# Mutational analysis of a nanobody designed against Gar1

The target is the H/ACA RNA-protein complex protein Gar1 from Thermoprotei.

Target sequence: MMRLGRILTVTRNKNAIVRIKGKIDIGLKVYDEKMREIGFIADIIGPVKSPYAVIKVNTSKISLNSLMGKIVYVKKNYRWRR

Starting nanobody, numbered sequentially along the chain: QVQLQESGGGLVQAGGSLRLSCAASGSVSSLNSMDWDRQAPGKQRELVATILQNGSTYYADSVKGRFTISRDNAKNTVYLQMNSLKPEDTAVYYCNALRVSSSGRIYPYWGQGTQVTVSS

Folding the sequences together gives this model.
């Protein structure tokens, strides 16, 4: 698991927004600190040098407002690399 | 349309202090988050300090204990108090903000930057 960043805000459309430091692929699954899948990266917005990731949150088991200020993570699949 | 204006940069000797201001102009009543980042020549842009709508603050390790972010919600203005400045703090400092509309649309805003130069 790699730390993605801290949730800055959430929206009525079930989006959560994080500030990111580097390249992050759209479609990556996003996890909370207990390793539960909470959603996926749906978009990258903002200036090129200061981007944000927009996470589409699956609210079936997680309250959207409980994510404010929480650290979230992404997983990279490395098995195909040899 | 919101525009961000930074002010308060300048030249200061090591050990000194500066206070940066970032004011949001336009018809926005509040912003969901505001932050400062910085970029030194030849380096990547670095997130320095963040303040959320609920007042929570977060800092980069390189500035913890020396910098303080604060907000005046009535003026839609964020401040960065920079104490115990070091030559390594020399950079252009940029203000950034997020606004979420009532329909849930996300609007990022960013300023033009203000130069901070710390001499030894």
């Amino acid at each position: 698991m790699m730390r993605l960043g801290r949730i800055l805000t959430v929206t009525r459309n079930k989006n959560a927004i994080v500030r990111i430091k580097g390249k992050i692929d759209i479609g990556l699954k996003v996890y909370d600190e207990k390793m539960r899948e909470i959603g996926f990266i749906a978009d990258i917005i903002g200036p090129v040098k200061s981007p944000y990731a927009v996470i589409k949150v699956n609210t079936s088991k997680i309250s959207l407002n409980s994510l404010m200020g929480k650290i979230v993570y992404v997983k990279k699949n490395y098995r195909w690399r040899r | 349309q919101v525009q961000l204006q930074e002010s308060g940069g300048g030249l200061v000797q090591a050990g000194g202090s500066l206070r940066l201001s970032c004011a949001a102009s336009g018809s926005v009543s509040s912003l969901n988050s505001m932050d400062w980042d910085r970029q030194a020549p030849g380096k990547q842009r670095e997130l320095v300090a963040t303040i959320l709508q609920n007042g929570s603050t977060y800092y980069a390790d390189s500035v913890k204990g020396r910098f303080t972010i604060s907000r005046d919600n009535a003026k839609n203005t964020v401040y960065l108090q920079m104490n115990s400045l070091k030559p390594e703090d020399t950079a252009v400092y940029y203000c950034n903000a997020l606004r979420v509309s009532s329909s849930g649309r996300i609007y990022p805003y960013w300023g033009q930057g203000t130069q901070v130069t710390v001499s030894s």

All structures and binding effects are computed rather than measured, and may be mistaken.

## Step 1: Y58->F

The mutation Y58->F, in CDR2, leaves predicted binding essentially unchanged. Tyrosine rests against target R6, and phenylalanine keeps that contact while also reaching target G69. The hydroxyl therefore appears dispensable when the ring is retained. The starting design remains the incumbent, the best design so far and the basis for the next step.

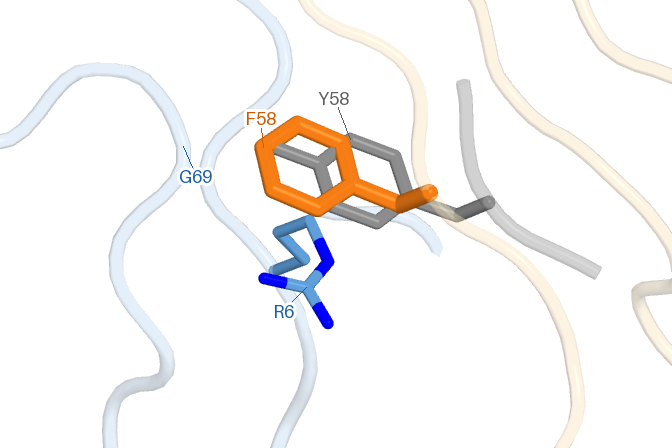
Y58->F beside target R6 and G69, with the old side chain in gray, the new one in orange and target residues in blue. Each close-up shows one of several predicted models, with close polar atoms joined by dashes; only those that persist from model to model count as bonds in the text.

## Step 2: S33->W and Y58->D

Together, S33->W in CDR1 and Y58->D bring a large predicted loss and are discarded. Serine only grazes target L8, whereas tryptophan lies against target L8 and Y52, and aspartate adds a salt bridge to target R6. However, binder N32 loses target T9, and binder L98 loses target L8. The bulky indole may displace its neighbours, although removal of the ring at 58 could equally be responsible.

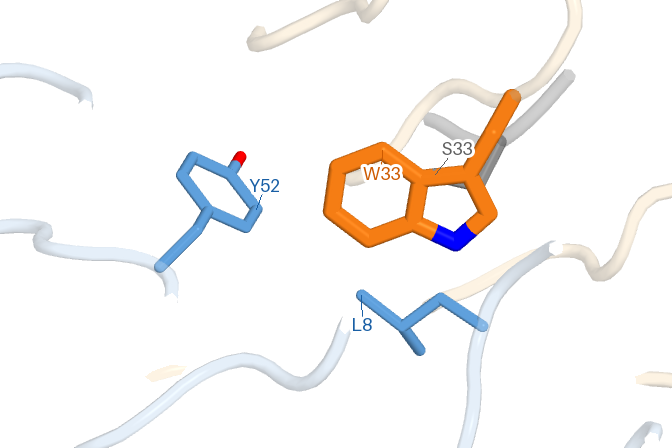
S33->W with target L8 and Y52.

## Step 3: P108->H

With P108->H in CDR3, the nanobody is far less likely to bind, by the model. Proline sits against target G46 and Y52, while the histidine variant cannot be placed reliably on the target. Proline's compact ring plausibly both fits this surface and restrains the loop, and it is retained.

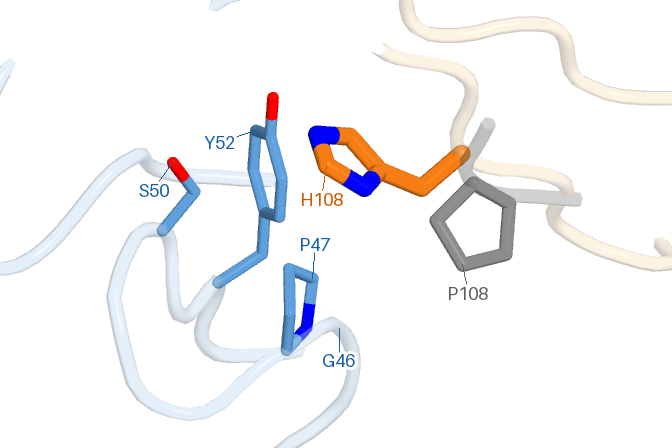
P108->H near target G46, P47, S50 and Y52.

## Step 4: N32->I and Y58->D

Pairing N32->I in CDR1 with Y58->D is expected to reduce affinity sharply, so the incumbent stands. Isoleucine touches target T9 as asparagine does, and D58 again pairs with target R6. Target L8 gains a contact from binder T50 but loses that from binder L98. The cost cannot be assigned to either mutation, but the salt bridge evidently fails to offset it.

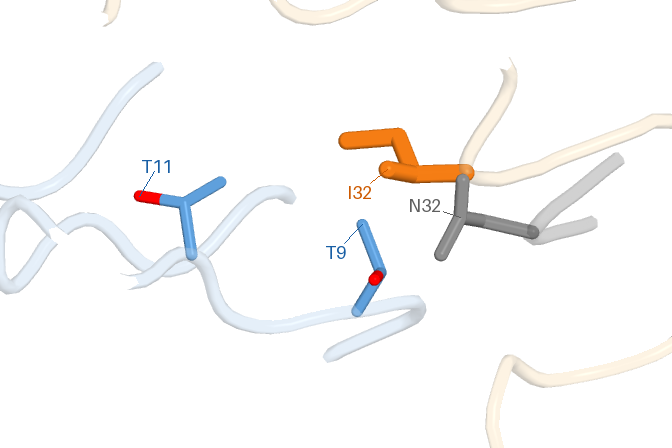
N32->I alongside target T9 and T11.

## Step 5: N96->M and S102->Q

The CDR3 mutations N96->M and S102->Q yield no appreciable predicted gain or loss. Asparagine 96 has only marginal contacts, whereas methionine settles against target P47, S50 and Y52. Position 102 skims target R12 in both designs. Binder Y58, P108 and W110 also extend their contacts, illustrating that a fuller interface need not be a better one. Neither mutation is kept.

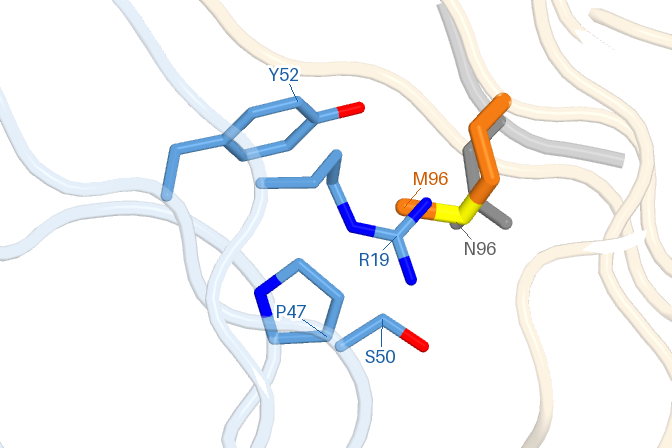
N96->M among target R19, P47, S50 and Y52.

## Step 6: G104->E

Predicted binding is improved by G104->E in CDR3, which enters the incumbent. Glycine scarcely reaches target T11 and N13. Glutamate lies against target R12 and N13, forming both a salt bridge with R12 and a hydrogen bond to its backbone. Elsewhere, binder Y58 gains target G69, and binder S103 gives up its backbone hydrogen bond to target N13. Matching an acidic side chain to this basic target loop probably outweighs that loss.

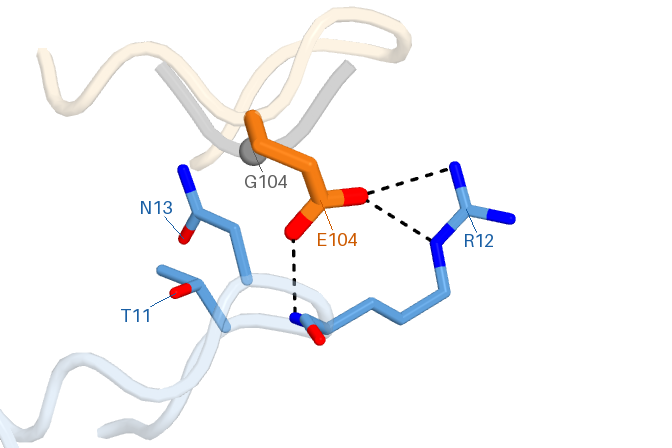
G104->E facing target T11, R12 and N13.

## Step 7: Y58->R and L98->M

A large predicted loss follows from Y58->R with L98->M in CDR3, and both are rejected. Arginine places a positive charge close to target R6, which is likely to repel it. Leucine 98 contacts target L8, I17 and Y52, whereas methionine keeps only I17 and adds T9. Binder I106 also loses target T11, although binder E104 gains hydrogen bonds. Repulsion and poorer hydrophobic fit may both contribute.

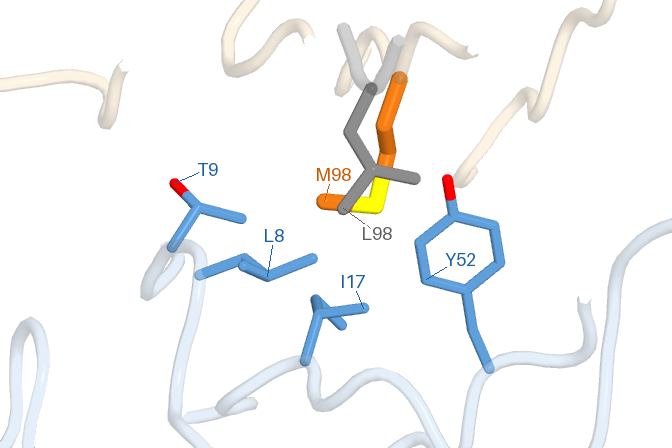
L98->M with target L8, T9, I17 and Y52.

## Step 8: L52->I and Y58->W

The CDR2 pair L52->I and Y58->W makes the design much less likely to bind, by the model, and is not adopted. Isoleucine preserves the contact with target L8 and adds target M68. Tryptophan stays on target R6 but no longer meets target G69. The larger ring may fit poorly, but such modest contact changes do not explain the size of the effect.

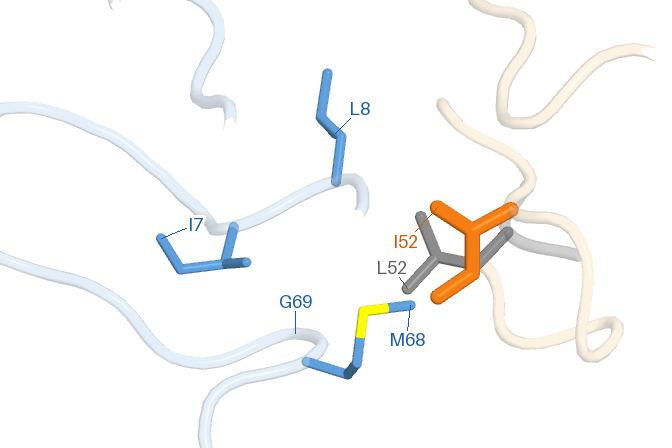
L52->I near target I7, L8, M68 and G69.

## Step 9: Y58->F and A97->T

Predicted binding is reduced when Y58->F accompanies A97->T in CDR3, and the incumbent is unaltered. Phenylalanine keeps target R6 and G69, while threonine loses alanine's faint contact with target Y52. Binder N96 and W110 gain contacts, and binder D37, R45 and I106 lose some. Because Y58->F alone is neutral in the starting design, threonine is the likelier cause, perhaps by shifting the base of the loop.

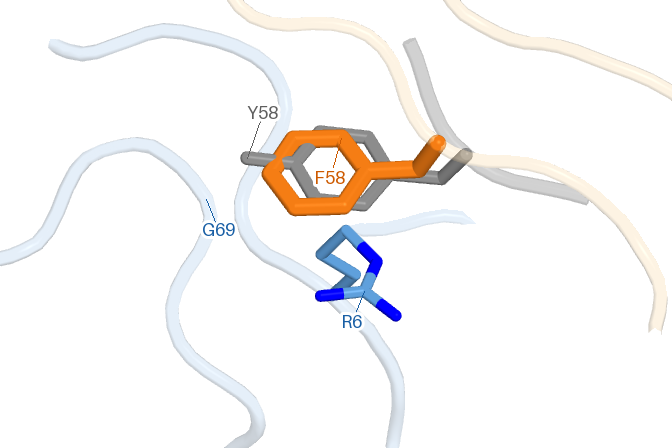
Y58->F next to target R6 and G69.

## Step 10: S33->R and Y58->D

Introducing S33->R and Y58->D is expected to reduce affinity greatly, and neither is carried forward. In the incumbent, S33 brushes target L8 and Y58 covers target R6 and G69, but the variant has no dependable modelled pose. Arginine may be ill suited to the hydrophobic L8 on an already basic target, though its effect cannot be separated from that of aspartate.

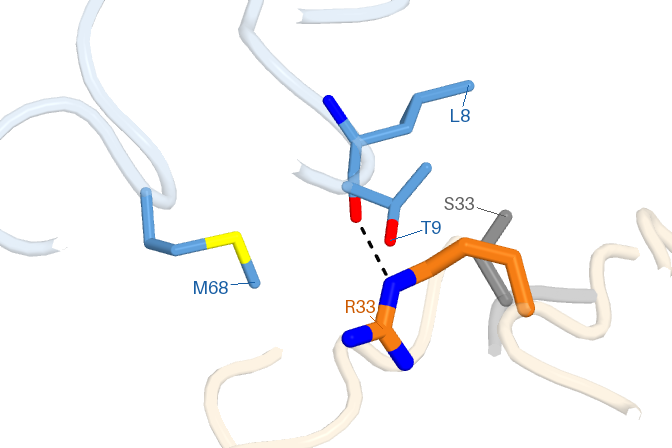
S33->R with target L8, T9 and M68.

## Step 11: S102->P

The mutation S102->P is neutral for predicted binding, so serine stays. Serine only skims target R12, while the proline variant makes a backbone hydrogen bond to it. This part of CDR3 seems to tolerate a more rigid residue without benefiting from it.

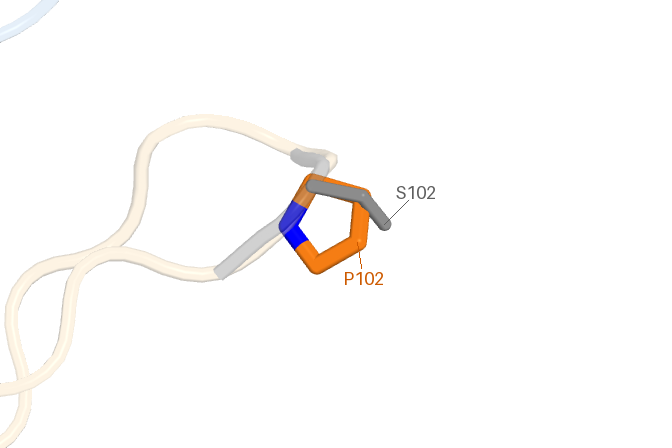
S102->P, with no target residue close enough to be drawn.

## Step 12: S102->E

With S102->E, the design is about as likely to bind as the incumbent, by the model, and does not replace it. Glutamate, like serine, hardly engages target R12, although binder E104 gains a contact with target T11. The contrast with step 6 suggests that a negative charge helps when it is positioned to pair with the arginine, and that being nearby is insufficient.

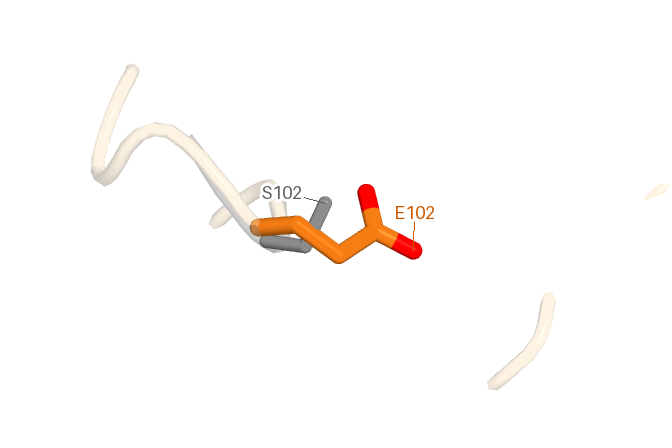
S102->E, with no target residue within drawing distance.

## Step 13: D35->S and V100->T

Predicted binding is little changed by D35->S in CDR1 with V100->T in CDR3, and the incumbent holds. Serine forfeits the salt bridge to target R19, and threonine only grazes target T9 and T11 where valine rests on T11. Binder D37, R45 and I106 also shed contacts. Compensation is possible, since binder D37 still pairs with target R19 and binder W110 now meets target R19 and S50.

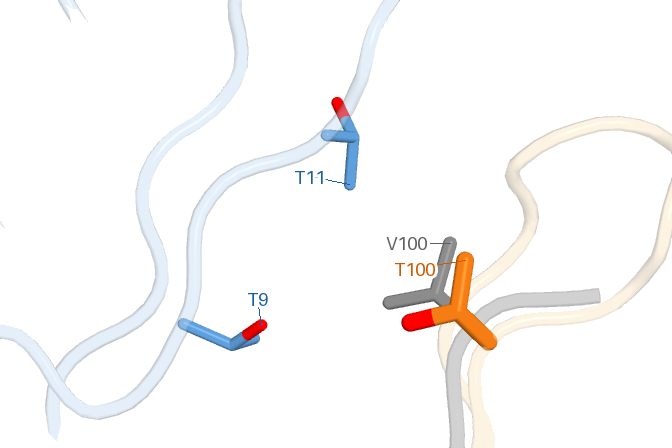
V100->T beside target T9 and T11.

## Step 14: Y58->D and I106->N

Combining Y58->D with I106->N in CDR3 produces a large predicted loss, and both are dropped. Isoleucine 106 nestles among target T11, I17, I45 and V54, while the variant cannot be positioned with confidence. A polar amide would plausibly be costly on this mostly hydrophobic patch, but every other variant carrying Y58->D also fares badly, so the share due to asparagine is unknown.

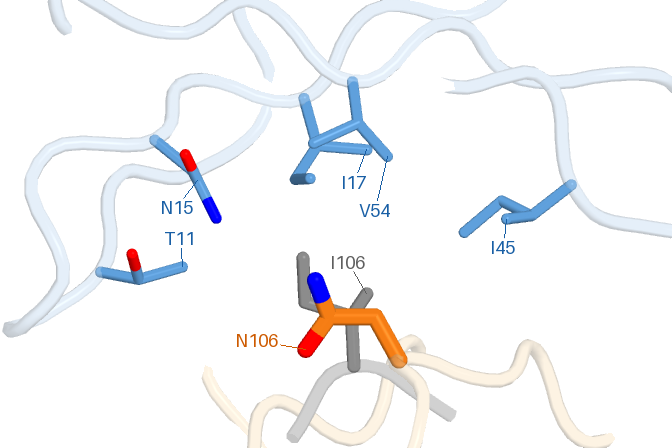
I106->N among target T11, N15, I17, I45 and V54.

## Step 15: E104->Y

The mutation E104->Y is expected to reduce affinity substantially, so glutamate is retained. Tyrosine still lies against target R12 and N13 but makes neither the salt bridge nor the hydrogen bond to the R12 backbone. Binder D37 also loses its hydrogen bond to target S50. The value of glutamate thus appears to lie in its polar interactions more than in filling space.

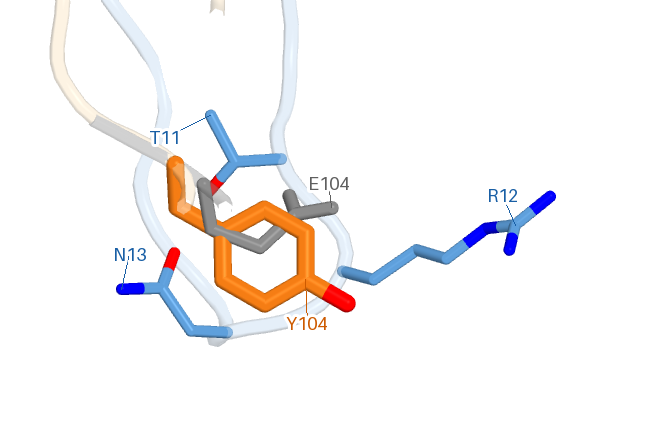
E104->Y facing target T11, R12 and N13.

## Step 16: L98->W

After L98->W, the nanobody is far less likely to bind, by the model, and leucine remains. Leucine fits between target L8, I17 and Y52, whereas no reliable complex emerges with tryptophan. The indole is probably too large for this site, despite being hydrophobic.

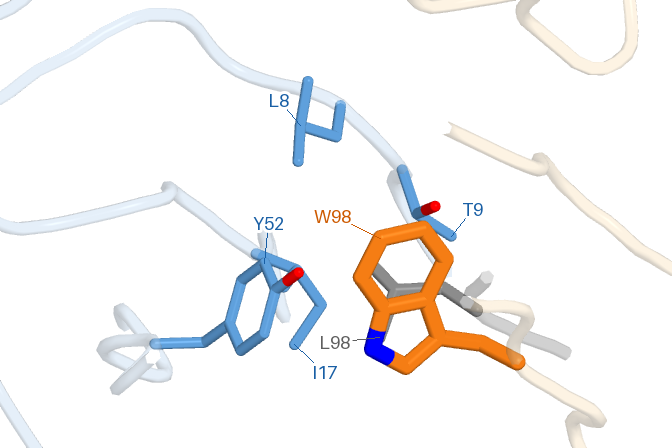
L98->W near target L8, T9, I17 and Y52.

## Step 17: N32->Y

Predicted binding is strongly reduced by N32->Y, which is set aside. In the incumbent, asparagine both touches target T9 and hydrogen bonds to it, while tyrosine keeps the contact without the bond. A small polar residue may suit this threonine best, a reading also compatible with the isoleucine variant of step 4.

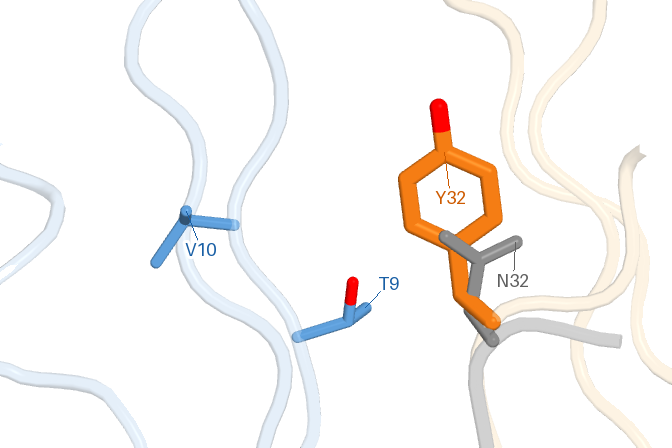
N32->Y alongside target T9 and V10.

## Step 18: S33->A and E104->R

The pair S33->A and E104->R gives a large predicted loss and leaves the incumbent in place. Alanine meets target L8 more fully than serine does. Arginine remains against target R12 and N13, but replaces the salt bridge with two neighbouring positive charges. Given steps 6 and 15, charge reversal is the more probable cause, although alanine is not tested alone.

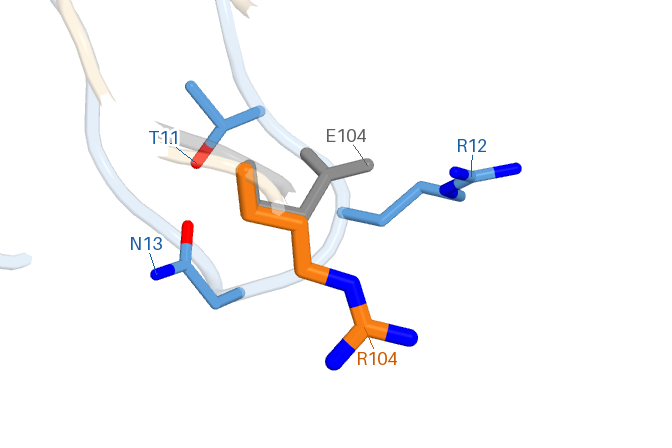
E104->R with target T11, R12 and N13.

## Step 19: L52->I and Q53->I

The CDR2 mutations L52->I and Q53->I are expected to enhance affinity, and both join the incumbent. Isoleucine 52 contacts target L8 as leucine does. Glutamine 53 has no persistent partner, whereas isoleucine lightly touches target M68. A more hydrophobic surface may suit L8 and M68, but the contacts explain little and neither mutation is isolated. Since L52->I also occurs in step 8, the outcome seems to depend on the accompanying mutation.

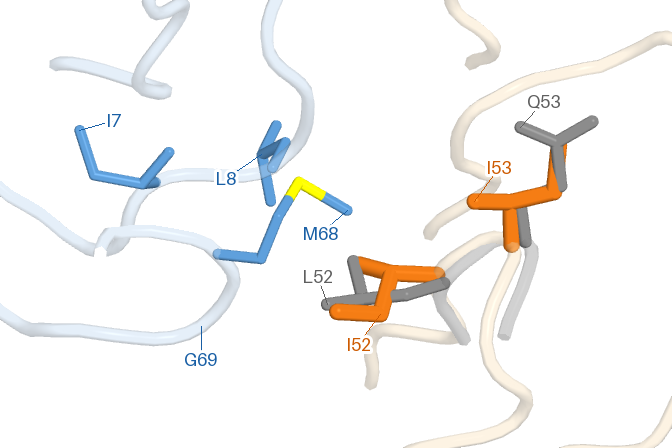
L52->I and Q53->I near target I7, L8, M68 and G69.

## The final design: L52->I, Q53->I and G104->E

The best design overall carries L52->I, Q53->I and G104->E. It shows a predicted gain over the starting nanobody, and its interface is modelled with confidence.

Final sequence: QVQLQESGGGLVQAGGSLRLSCAASGSVSSLNSMDWDRQAPGKQRELVATIIINGSTYYADSVKGRFTISRDNAKNTVYLQMNSLKPEDTAVYYCNALRVSSSERIYPYWGQGTQVTVSS

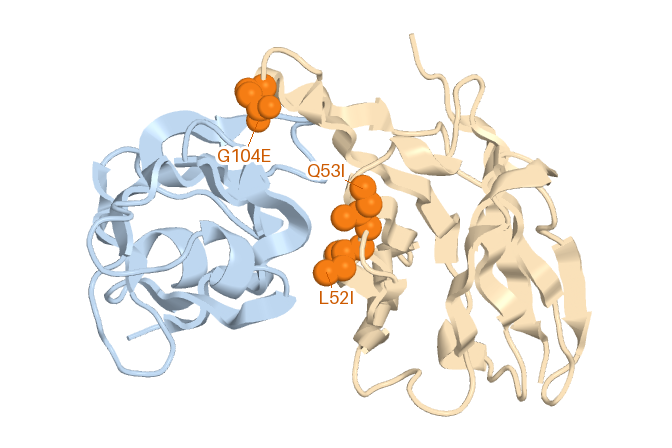
The final complex, with the target in pale blue, the binder in pale orange and side chains that differ from the start as orange spheres.

## What Gar1 favors in a binder

The predictions favor a closely fitted hydrophobic CDR3, with L98 on target L8, I17 and Y52, I106 on target T11, I17, I45 and V54, and P108 on target I45, G46 and Y52. In CDR2, they favor isoleucines at 52 and 53 together, near target L8 and M68, and tyrosine or phenylalanine at 58 against target R6.

Around this core, they favor glutamate at binder position 104 to pair with target R12, and asparagine at 32 to hydrogen bond with target T9. Binder D35 and D37 both pair with target R19, although D35 appears replaceable and D37 is untested. Binder position 102 accepts varied side chains without predicted benefit.

The predictions argue against tyrosine at binder positions 32 or 104, tryptophan at 98 and histidine at 108. On the weaker evidence of paired mutations, they also disfavor positive charges beside target R6 or R12, aspartate or tryptophan at binder position 58, bulky residues at 33, threonine at 97 and a polar residue at 106.